The target is a bacterial HTH arsR-type domain-containing protein.

Target sequence: MRRVVHPSVDQISLAGVLSALGDPIRLEIVKVLSDGQEHVQPDFVVPVGQSTLSHHMKTLRGAGVVFSRPEGTRCFVSLRAELEQLFPGLLDVVLRSTRPSAAERA

Starting nanobody sequence: QWQLVESGGGLVQAGGSLRLSCTASGFKIGNNYNGWYRQTAGNEREWVAFIFLLGTKLYADSVKGRFTISRDNAKNTVYLQMNSLKPEDTAVYYCATVEPRPSGFKIYWGQGTPVTVSS

Structure prediction before any mutation:
């Protein structure tokens, strides 16, 4: 079984993380993972764009936002634990900041 | 326990509008992905519009600019506003809720609401 390559903790930068989070679909992926559990990659599958979702996942992994653990024919994805250690509270603020405006809620 | 109740379907002339509603019970609709699919006789159910957890919206090319998906979390309801309807939009429309889960996902389907667009 080939192992998935992840950056070392020293290679994870704030700029890289913010760049990876700067996309609406990647924010949606992170929102799913924010429950703190592993998810099988098909959980991010909408009926459209399987290859697009795989590309987004690679971007998040390369920035150190997610951790991928292959197991048999499946791949389990979670938020990388070191991210909260390196940048305490960052993901929570980012996800809270994506809430609709008051005008859109009304 | 989880239920989706659809409404708003019917017969309409080409160029007209309909608003479909899908009200959830037994769960909070905003905790899941929500979407609309449609099915014509002899064909597979096809994706129409989707709204993600954070409100990102996606549309099939065939309905872009004419259909709008929205969600009212307070009413636990998802809507599909269908404008400029064409005879090719004739189908049974299904509301769907996709619950992301650690080991997979669960799709919950409504019963379907027929839409007929006459020429």
């Amino acid at each position: 079984m080939r192992r998935v390559v992840h950056p070392s903790v020293d290679q994870i930068s704030l700029a890289g993380v913010l760049s990876a989070l700067g996309d609406p679909i990647r924010l949606e992926i992170v929102k799913v993972l924010s429950d703190g559990q592993e998810h099988v990659q098909p959980d991010f599958v909408v009926p459209v764009g399987q290859s697009t979702l795989s590309h987004h996942m690679k971007t998040l992994r390369g920035a150190g936002v997610v951790f991928s653990r292959p197991e048999g024919t499946r791949c389990f994805v979670s938020l990388r634990a070191e991210l909260e250690q390196l940048f305490p509270g960052l993901l929570d603020v980012v996800l809270r900041s994506t809430r609709p405006s008051a005008a859109e809620r009304a | 326990q989880w239920q989706l109740v659809e409404s708003g379907g019917g017969l309409v002339q080409a160029g007209g509008s309909l608003r479909l509603s899908c009200t959830a019970s037994g769960f909070k609709i905003g905790n899941n992905y929500n979407g609309w699919y449609r099915q014509t006789a002899g064909n597979e159910r096809e994706w129409v519009a989707f709204i993600f957890l954070l409100g990102t919206k996606l549309y099939a090319d065939s309905v872009k600019g004419r259909f709008t998906i929205s969600r009212d979390n307070a009413k636990n309801t998802v809507y599909l506003q269908m404008n400029s309807l064409k005879p090719e939009d004739t189908a049974v429309y299904y509301c769907a809720t996709v619950e992301p889960r650690p080991s997979g996902f669960k799709i919950y389907w409504g019963q379907g609401t027929p839409v007929t667009v006459s020429s």

All structures and binding outcomes described here are computed predictions, not measurements.

## Variant 1

Following the replacements Phe52 to Pro and Ser103 to Ala, the complex shows greatly impaired predicted binding. In the starting binder, Phe52 rests against target Glu28 and Ser103 grazes target Val40; the variant has no reliable pose. Proline removes an aromatic surface and may distort the CDR2 loop, although the two effects cannot be separated. The starting design remains the current lead.

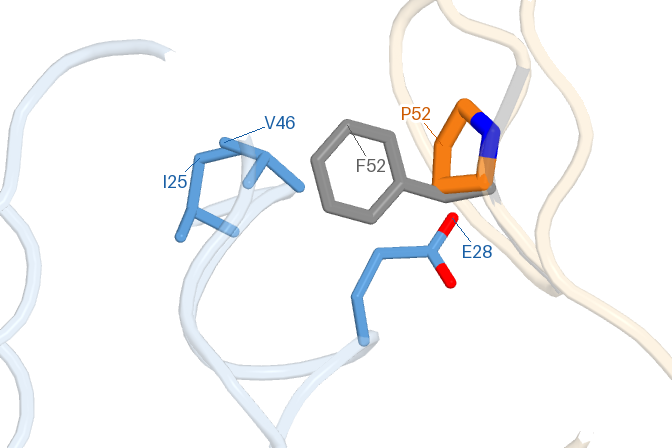
Phe52 to Pro on the earlier pose, with the old side chain gray, the new one orange, and target Ile25, Glu28 and Val46 blue. The close-ups each come from a single predicted structure, whose polar contacts are dashed; the discussion ignores those that don't recur across predictions.

## Variant 2

Engineered into the current lead, Gly55 to Lys and Ser103 to Tyr sharply loosen modelled binding. Binder Gly55 makes a backbone hydrogen bond to target Glu28, whereas the variant cannot be placed with confidence. Either larger side chain may fit poorly at the edge of the interface.

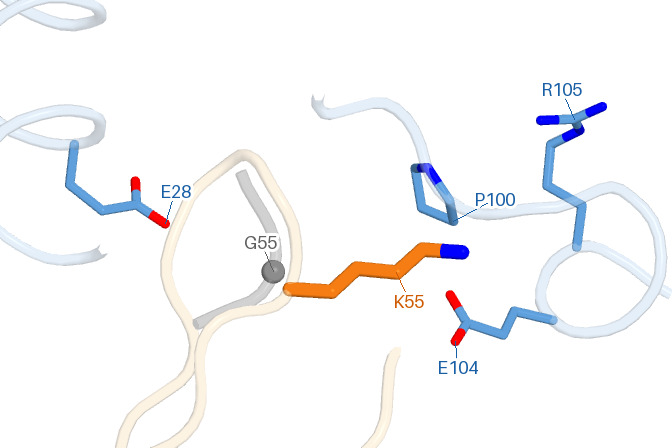
Gly55 to Lys on the earlier pose, near target Glu28, Pro100, Glu104 and Arg105.

## Variant 3

Consider Arg101 to Thr with Pro102 to Gly. Relative to the current lead, predicted affinity is greatly lowered. The original CDR3 residues form backbone hydrogen bonds to target His39 and Val40, respectively, and no dependable complex emerges without them. Exchanging rigid proline for flexible glycine may unsettle the loop shape that aligns these bonds.

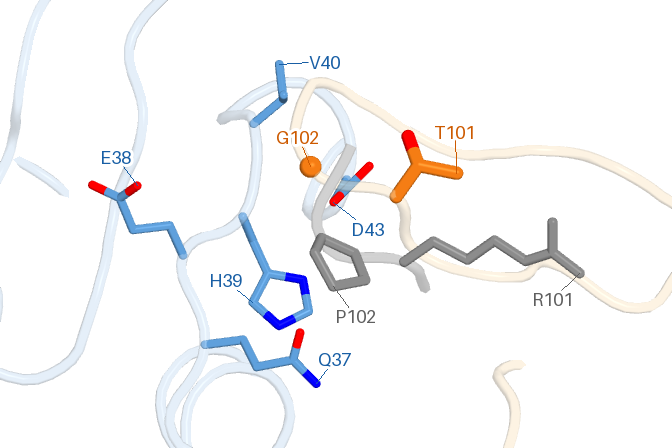
Arg101 to Thr and Pro102 to Gly on the earlier pose, near target Gln37, His39 and Val40.

## Variant 4

Bearing Lys28 to Thr and Phe105 to Asp, the binder is predicted to bind far less strongly. Its Lys28 has no consistent target contact, and its Phe105 brushes target Pro42 and Asp43. The variant's placement is uncertain, but a new carboxylate beside target Asp43 could be repelled.

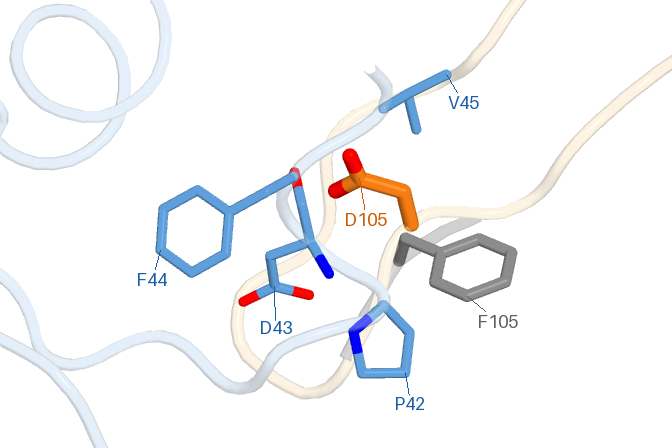
Phe105 to Asp, near target Pro42, Asp43 and Phe44.

## Variant 5

Following Phe50 to Val and Pro102 to Gln, computed binding is severely impaired. Binder Phe50 lies against target Val46, while binder Pro102 pairs its backbone with target Val40. Reduced hydrophobic coverage, a looser CDR3 or both could explain why no convincing pose remains.

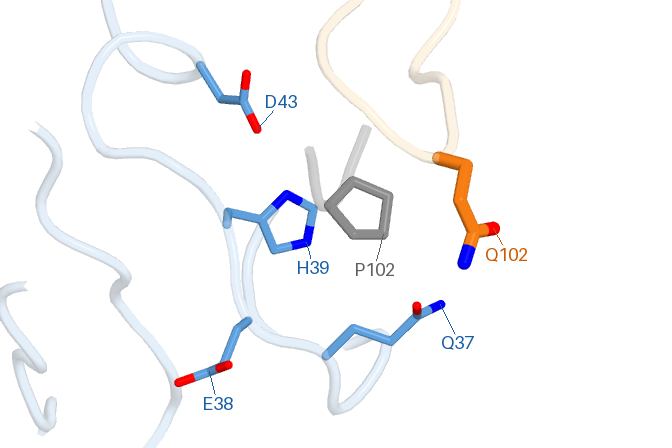
Pro102 to Gln on the earlier pose, near target Gln37, Glu38 and His39.

## Variant 6

Introduced into the current lead, Tyr33 to Lys and Ser103 to Phe greatly weaken predicted binding. Binder Tyr33, in CDR1, covers target Val32, and the variant finds no well-defined position. Charged lysine is plausibly a poor partner for valine, though the added bulk at binder position 103 may also matter.

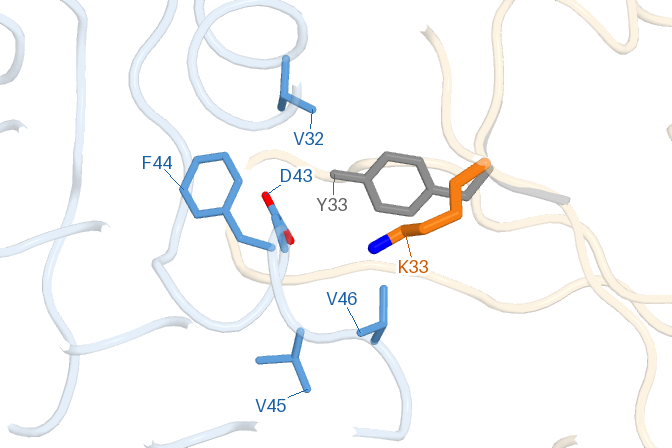
Tyr33 to Lys on the earlier pose, near target Val32, Asp43 and Phe44.

## Variant 7

Consider Lys28 to Thr with Tyr33 to Phe. Expected affinity falls far below that of the current lead, and the pose becomes unreliable. Phenylalanine keeps the ring that meets target Val32, and binder Lys28 has no lasting contact, so the contacts do not explain the loss. A role for the tyrosine hydroxyl is possible but unproven.

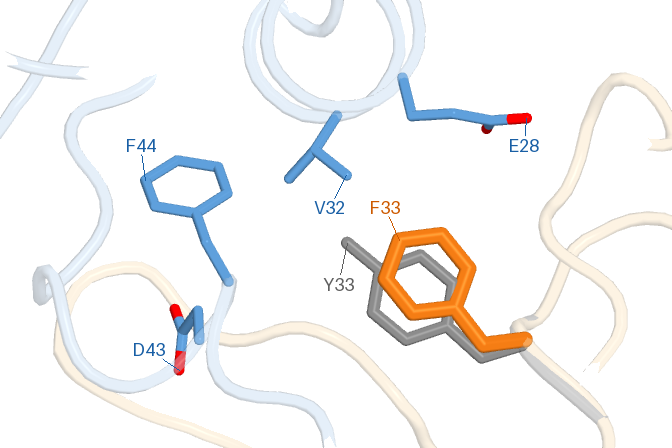
Tyr33 to Phe on the earlier pose, near target Glu28, Val32 and Phe44.

## Variant 8

With Phe52 to Arg and Leu54 to Tyr, the binder is modelled to bind much less strongly. Both original residues contact target Glu28, and Leu54 also nestles among target Leu27, Lys31 and Thr98. Arginine could in principle pair with the glutamate, but no credible complex results, perhaps because this patch depends on a close fit in shape.

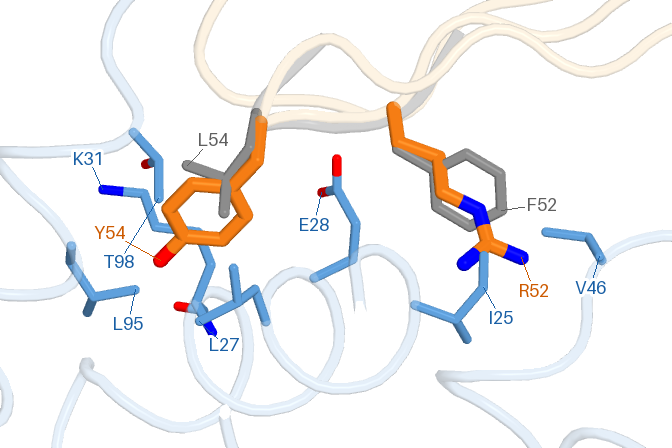
Phe52 to Arg and Leu54 to Tyr on the earlier pose, near target Leu27, Glu28, Lys31 and Thr98.

## Variant 9

Following Gly55 to Asp and Gly104 to Ile, the complex shows improved predicted binding, and this variant becomes the current lead. Binder position 55 trades its backbone hydrogen bond to target Glu28 for light contact with target Glu28 and Pro100. Binder position 104 loses its faint contact with target Asp43. Elsewhere, binder Leu58 now meets target Pro47, so the benefit may come indirectly, from a shift in how CDR2 sits.

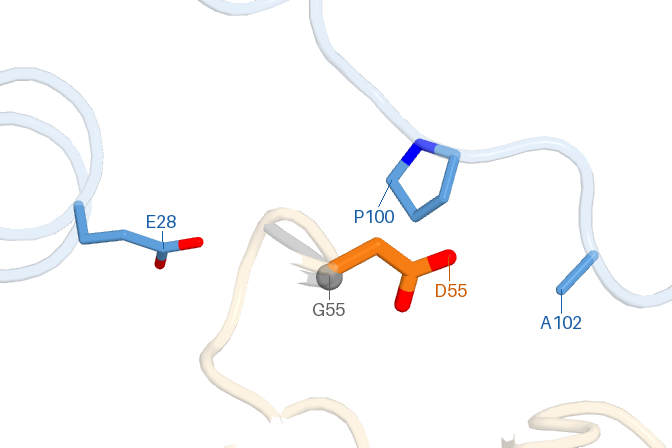
Gly55 to Asp, near target Glu28, Pro100 and Ala102.

## Variant 10

Engineered into the current lead, the reversion Asp55 to Gly loosens predicted binding. The backbone hydrogen bond to target Glu28 returns, but binder Leu58 no longer rests on target Pro47. This single replacement isolates a benefit of Asp55, which is retained. Being less flexible than glycine, aspartate may hold CDR2 in a more favorable shape.

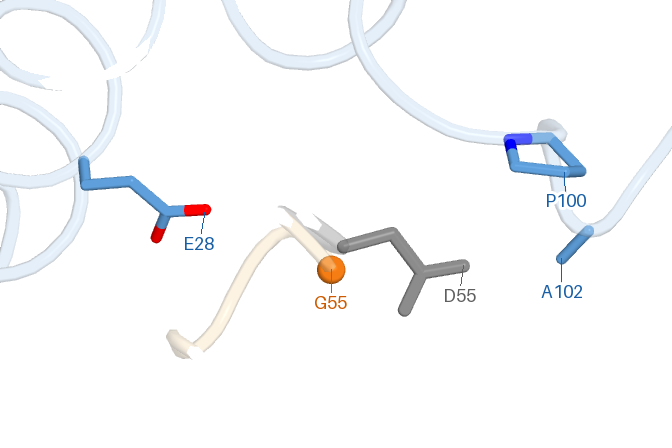
Asp55 to Gly, near target Glu28, Pro100 and Ala102.

## Variant 11

Consider Pro100 to Tyr with Arg101 to Gln. Against the current lead, computed affinity is greatly lowered, with no trustworthy pose. In the lead, binder Pro100 sits against target Val32, while binder Arg101 only skims target His39 and Asp43. Loss of the compact, rigid proline is a plausible cause, although it is not tested alone.

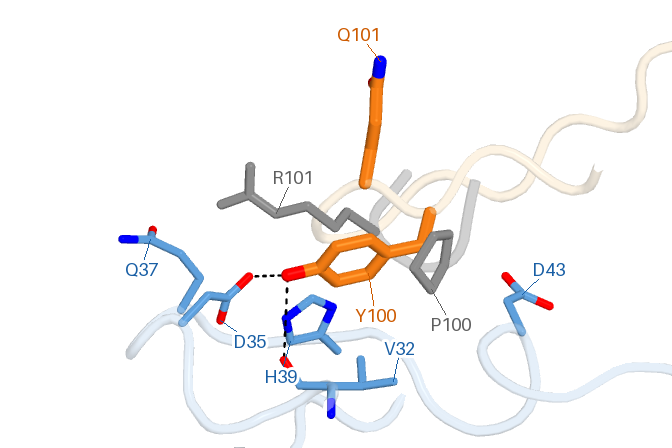
Pro100 to Tyr and Arg101 to Gln, near target Val32, His39 and Asp43.

## Variant 12

Bearing Lys57 to Thr and Ile104 to Gly, the binder is predicted to bind more strongly, and both replacements are carried forward. Binder position 57 makes no steady contact before or after, while the restored Gly104 lightly touches target Val40 and Asp43. Binder Arg101 and Pro102 regain their backbone hydrogen bonds to target His39 and Val40, though binder Leu58 leaves target Pro47. Glycine may let CDR3 settle against the target, but a contribution from Thr57 cannot be excluded.

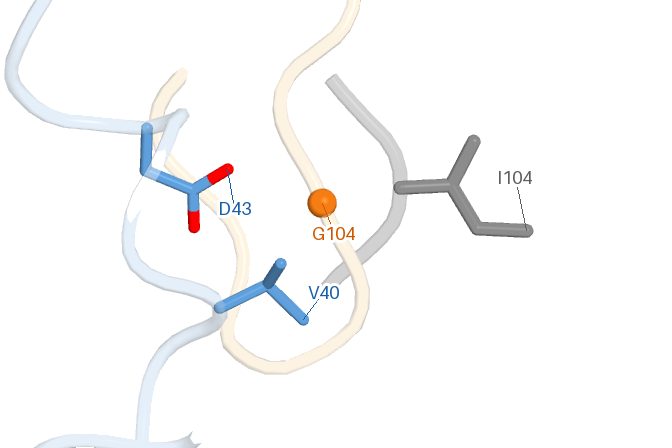
Ile104 to Gly, with the old binder laid onto the new pose, near target Val40 and Asp43.

## Variant 13

Following Tyr33 to Asn and Gly104 to Val, modelled binding is severely impaired, and the binder's position becomes uncertain. Small, polar asparagine probably cannot cover target Val32 as tyrosine does. Branched valine may also restrict CDR3 where glycine approaches target Val40 and Asp43.

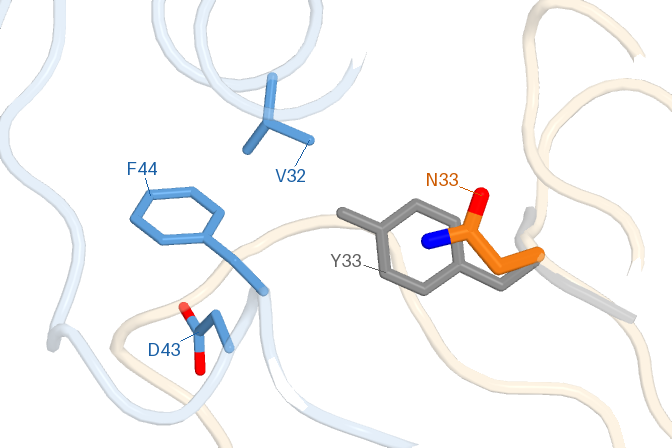
Tyr33 to Asn on the earlier pose, near target Val32, Asp43 and Phe44.

## Variant 14

Introduced alone into the current lead, Leu54 to Tyr greatly loosens predicted binding. Binder Leu54 fits among target Leu27, Glu28, Lys31 and Thr98, with a backbone hydrogen bond to Glu28. This one replacement is enough to leave no reliable pose, suggesting that the site cannot accommodate a larger ring with a polar tip.

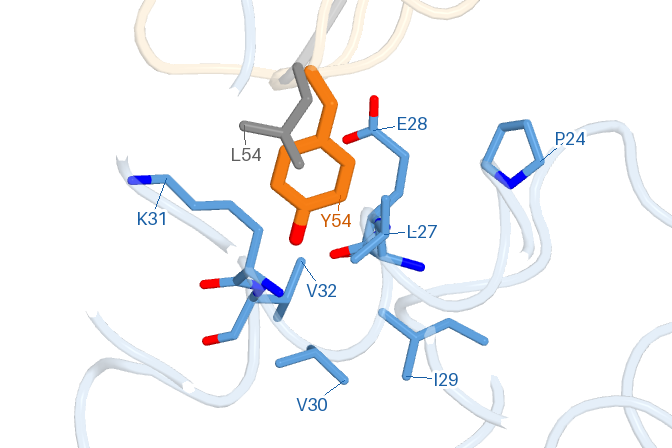
Leu54 to Tyr on the earlier pose, near target Leu27, Glu28 and Lys31.

## Variant 15

Consider Phe105 to Ala. Predicted affinity is raised, and the variant becomes the current lead. Binder Phe105 lies across target Pro42, Asp43 and Val46, whereas Ala105 sits against Asp43 and forms a backbone hydrogen bond to it. Removing the ring probably lets the main chain approach, a gain that appears to outweigh the lost packing.

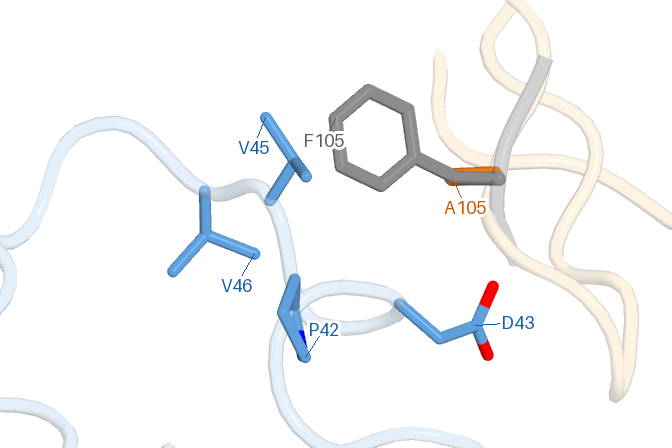
Phe105 to Ala, near target Pro42, Asp43 and Val46.

## Variant 16

Carrying Tyr33 to Phe and Asp55 to Gly, the binder is expected to bind far less strongly, so the current lead stands. In the lead, binder Tyr33 contacts target Val32 and binder Asp55 lies near the similarly charged target Glu104. Despite removing that possible repulsion, the variant cannot be placed reliably. Both replacements appear in earlier unfavorable variants, and either may contribute here.

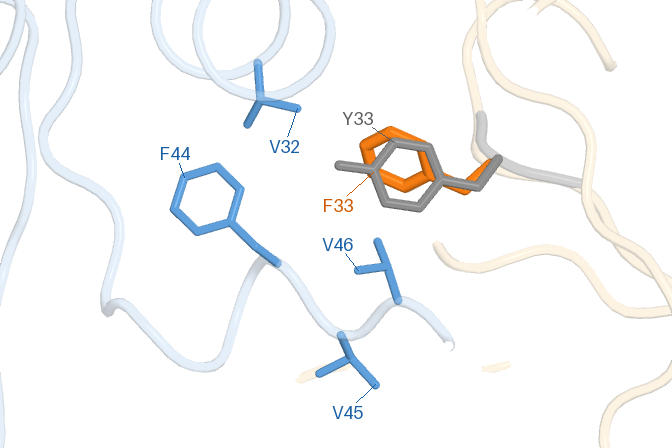
Tyr33 to Phe on the earlier pose, near target Val32, Phe44 and Val46.

## Final design and target preferences

The best design is variant 15, which carries Gly55 to Asp, Lys57 to Thr and Phe105 to Ala. Its predicted binding is far better than that of the starting design, and its interface is modelled with confidence.

Final sequence: QWQLVESGGGLVQAGGSLRLSCTASGFKIGNNYNGWYRQTAGNEREWVAFIFLLDTTLYADSVKGRFTISRDNAKNTVYLQMNSLKPEDTAVYYCATVEPRPSGAKIYWGQGTPVTVSS

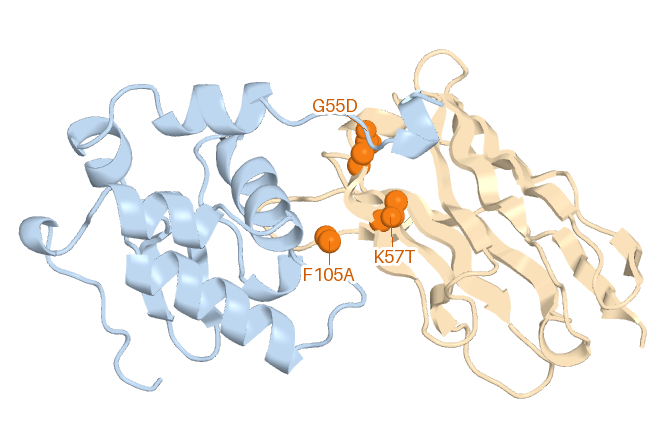
The final complex, with the target pale blue, the binder pale orange and side chains that differ from the start as orange spheres.

The predictions favor a binder whose CDR2 grips the target helix around Glu28, using backbone hydrogen bonds from binder Leu53, Leu54 and Thr56 and a closely fitting leucine at position 54. Binder Trp47, Phe50, Phe52 and Leu58 supply hydrophobic surface for target Pro47, while binder Tyr33 and Pro100 cover target Val32. Aspartate is preferred to glycine at binder position 55, despite a nearby negative charge. In CDR3, the favored combination is rigid Pro102, flexible Gly104 and small Ala105, which appears to allow backbone bonding to target Val40 and Asp43.

The clearest replacement to avoid is tyrosine at binder position 54. The predictions also disfavor Lys55, Asp105 and the tested changes to binder Tyr33, Phe50, Phe52 and Pro100 through Ser103, although these come only from paired replacements and their individual costs remain uncertain.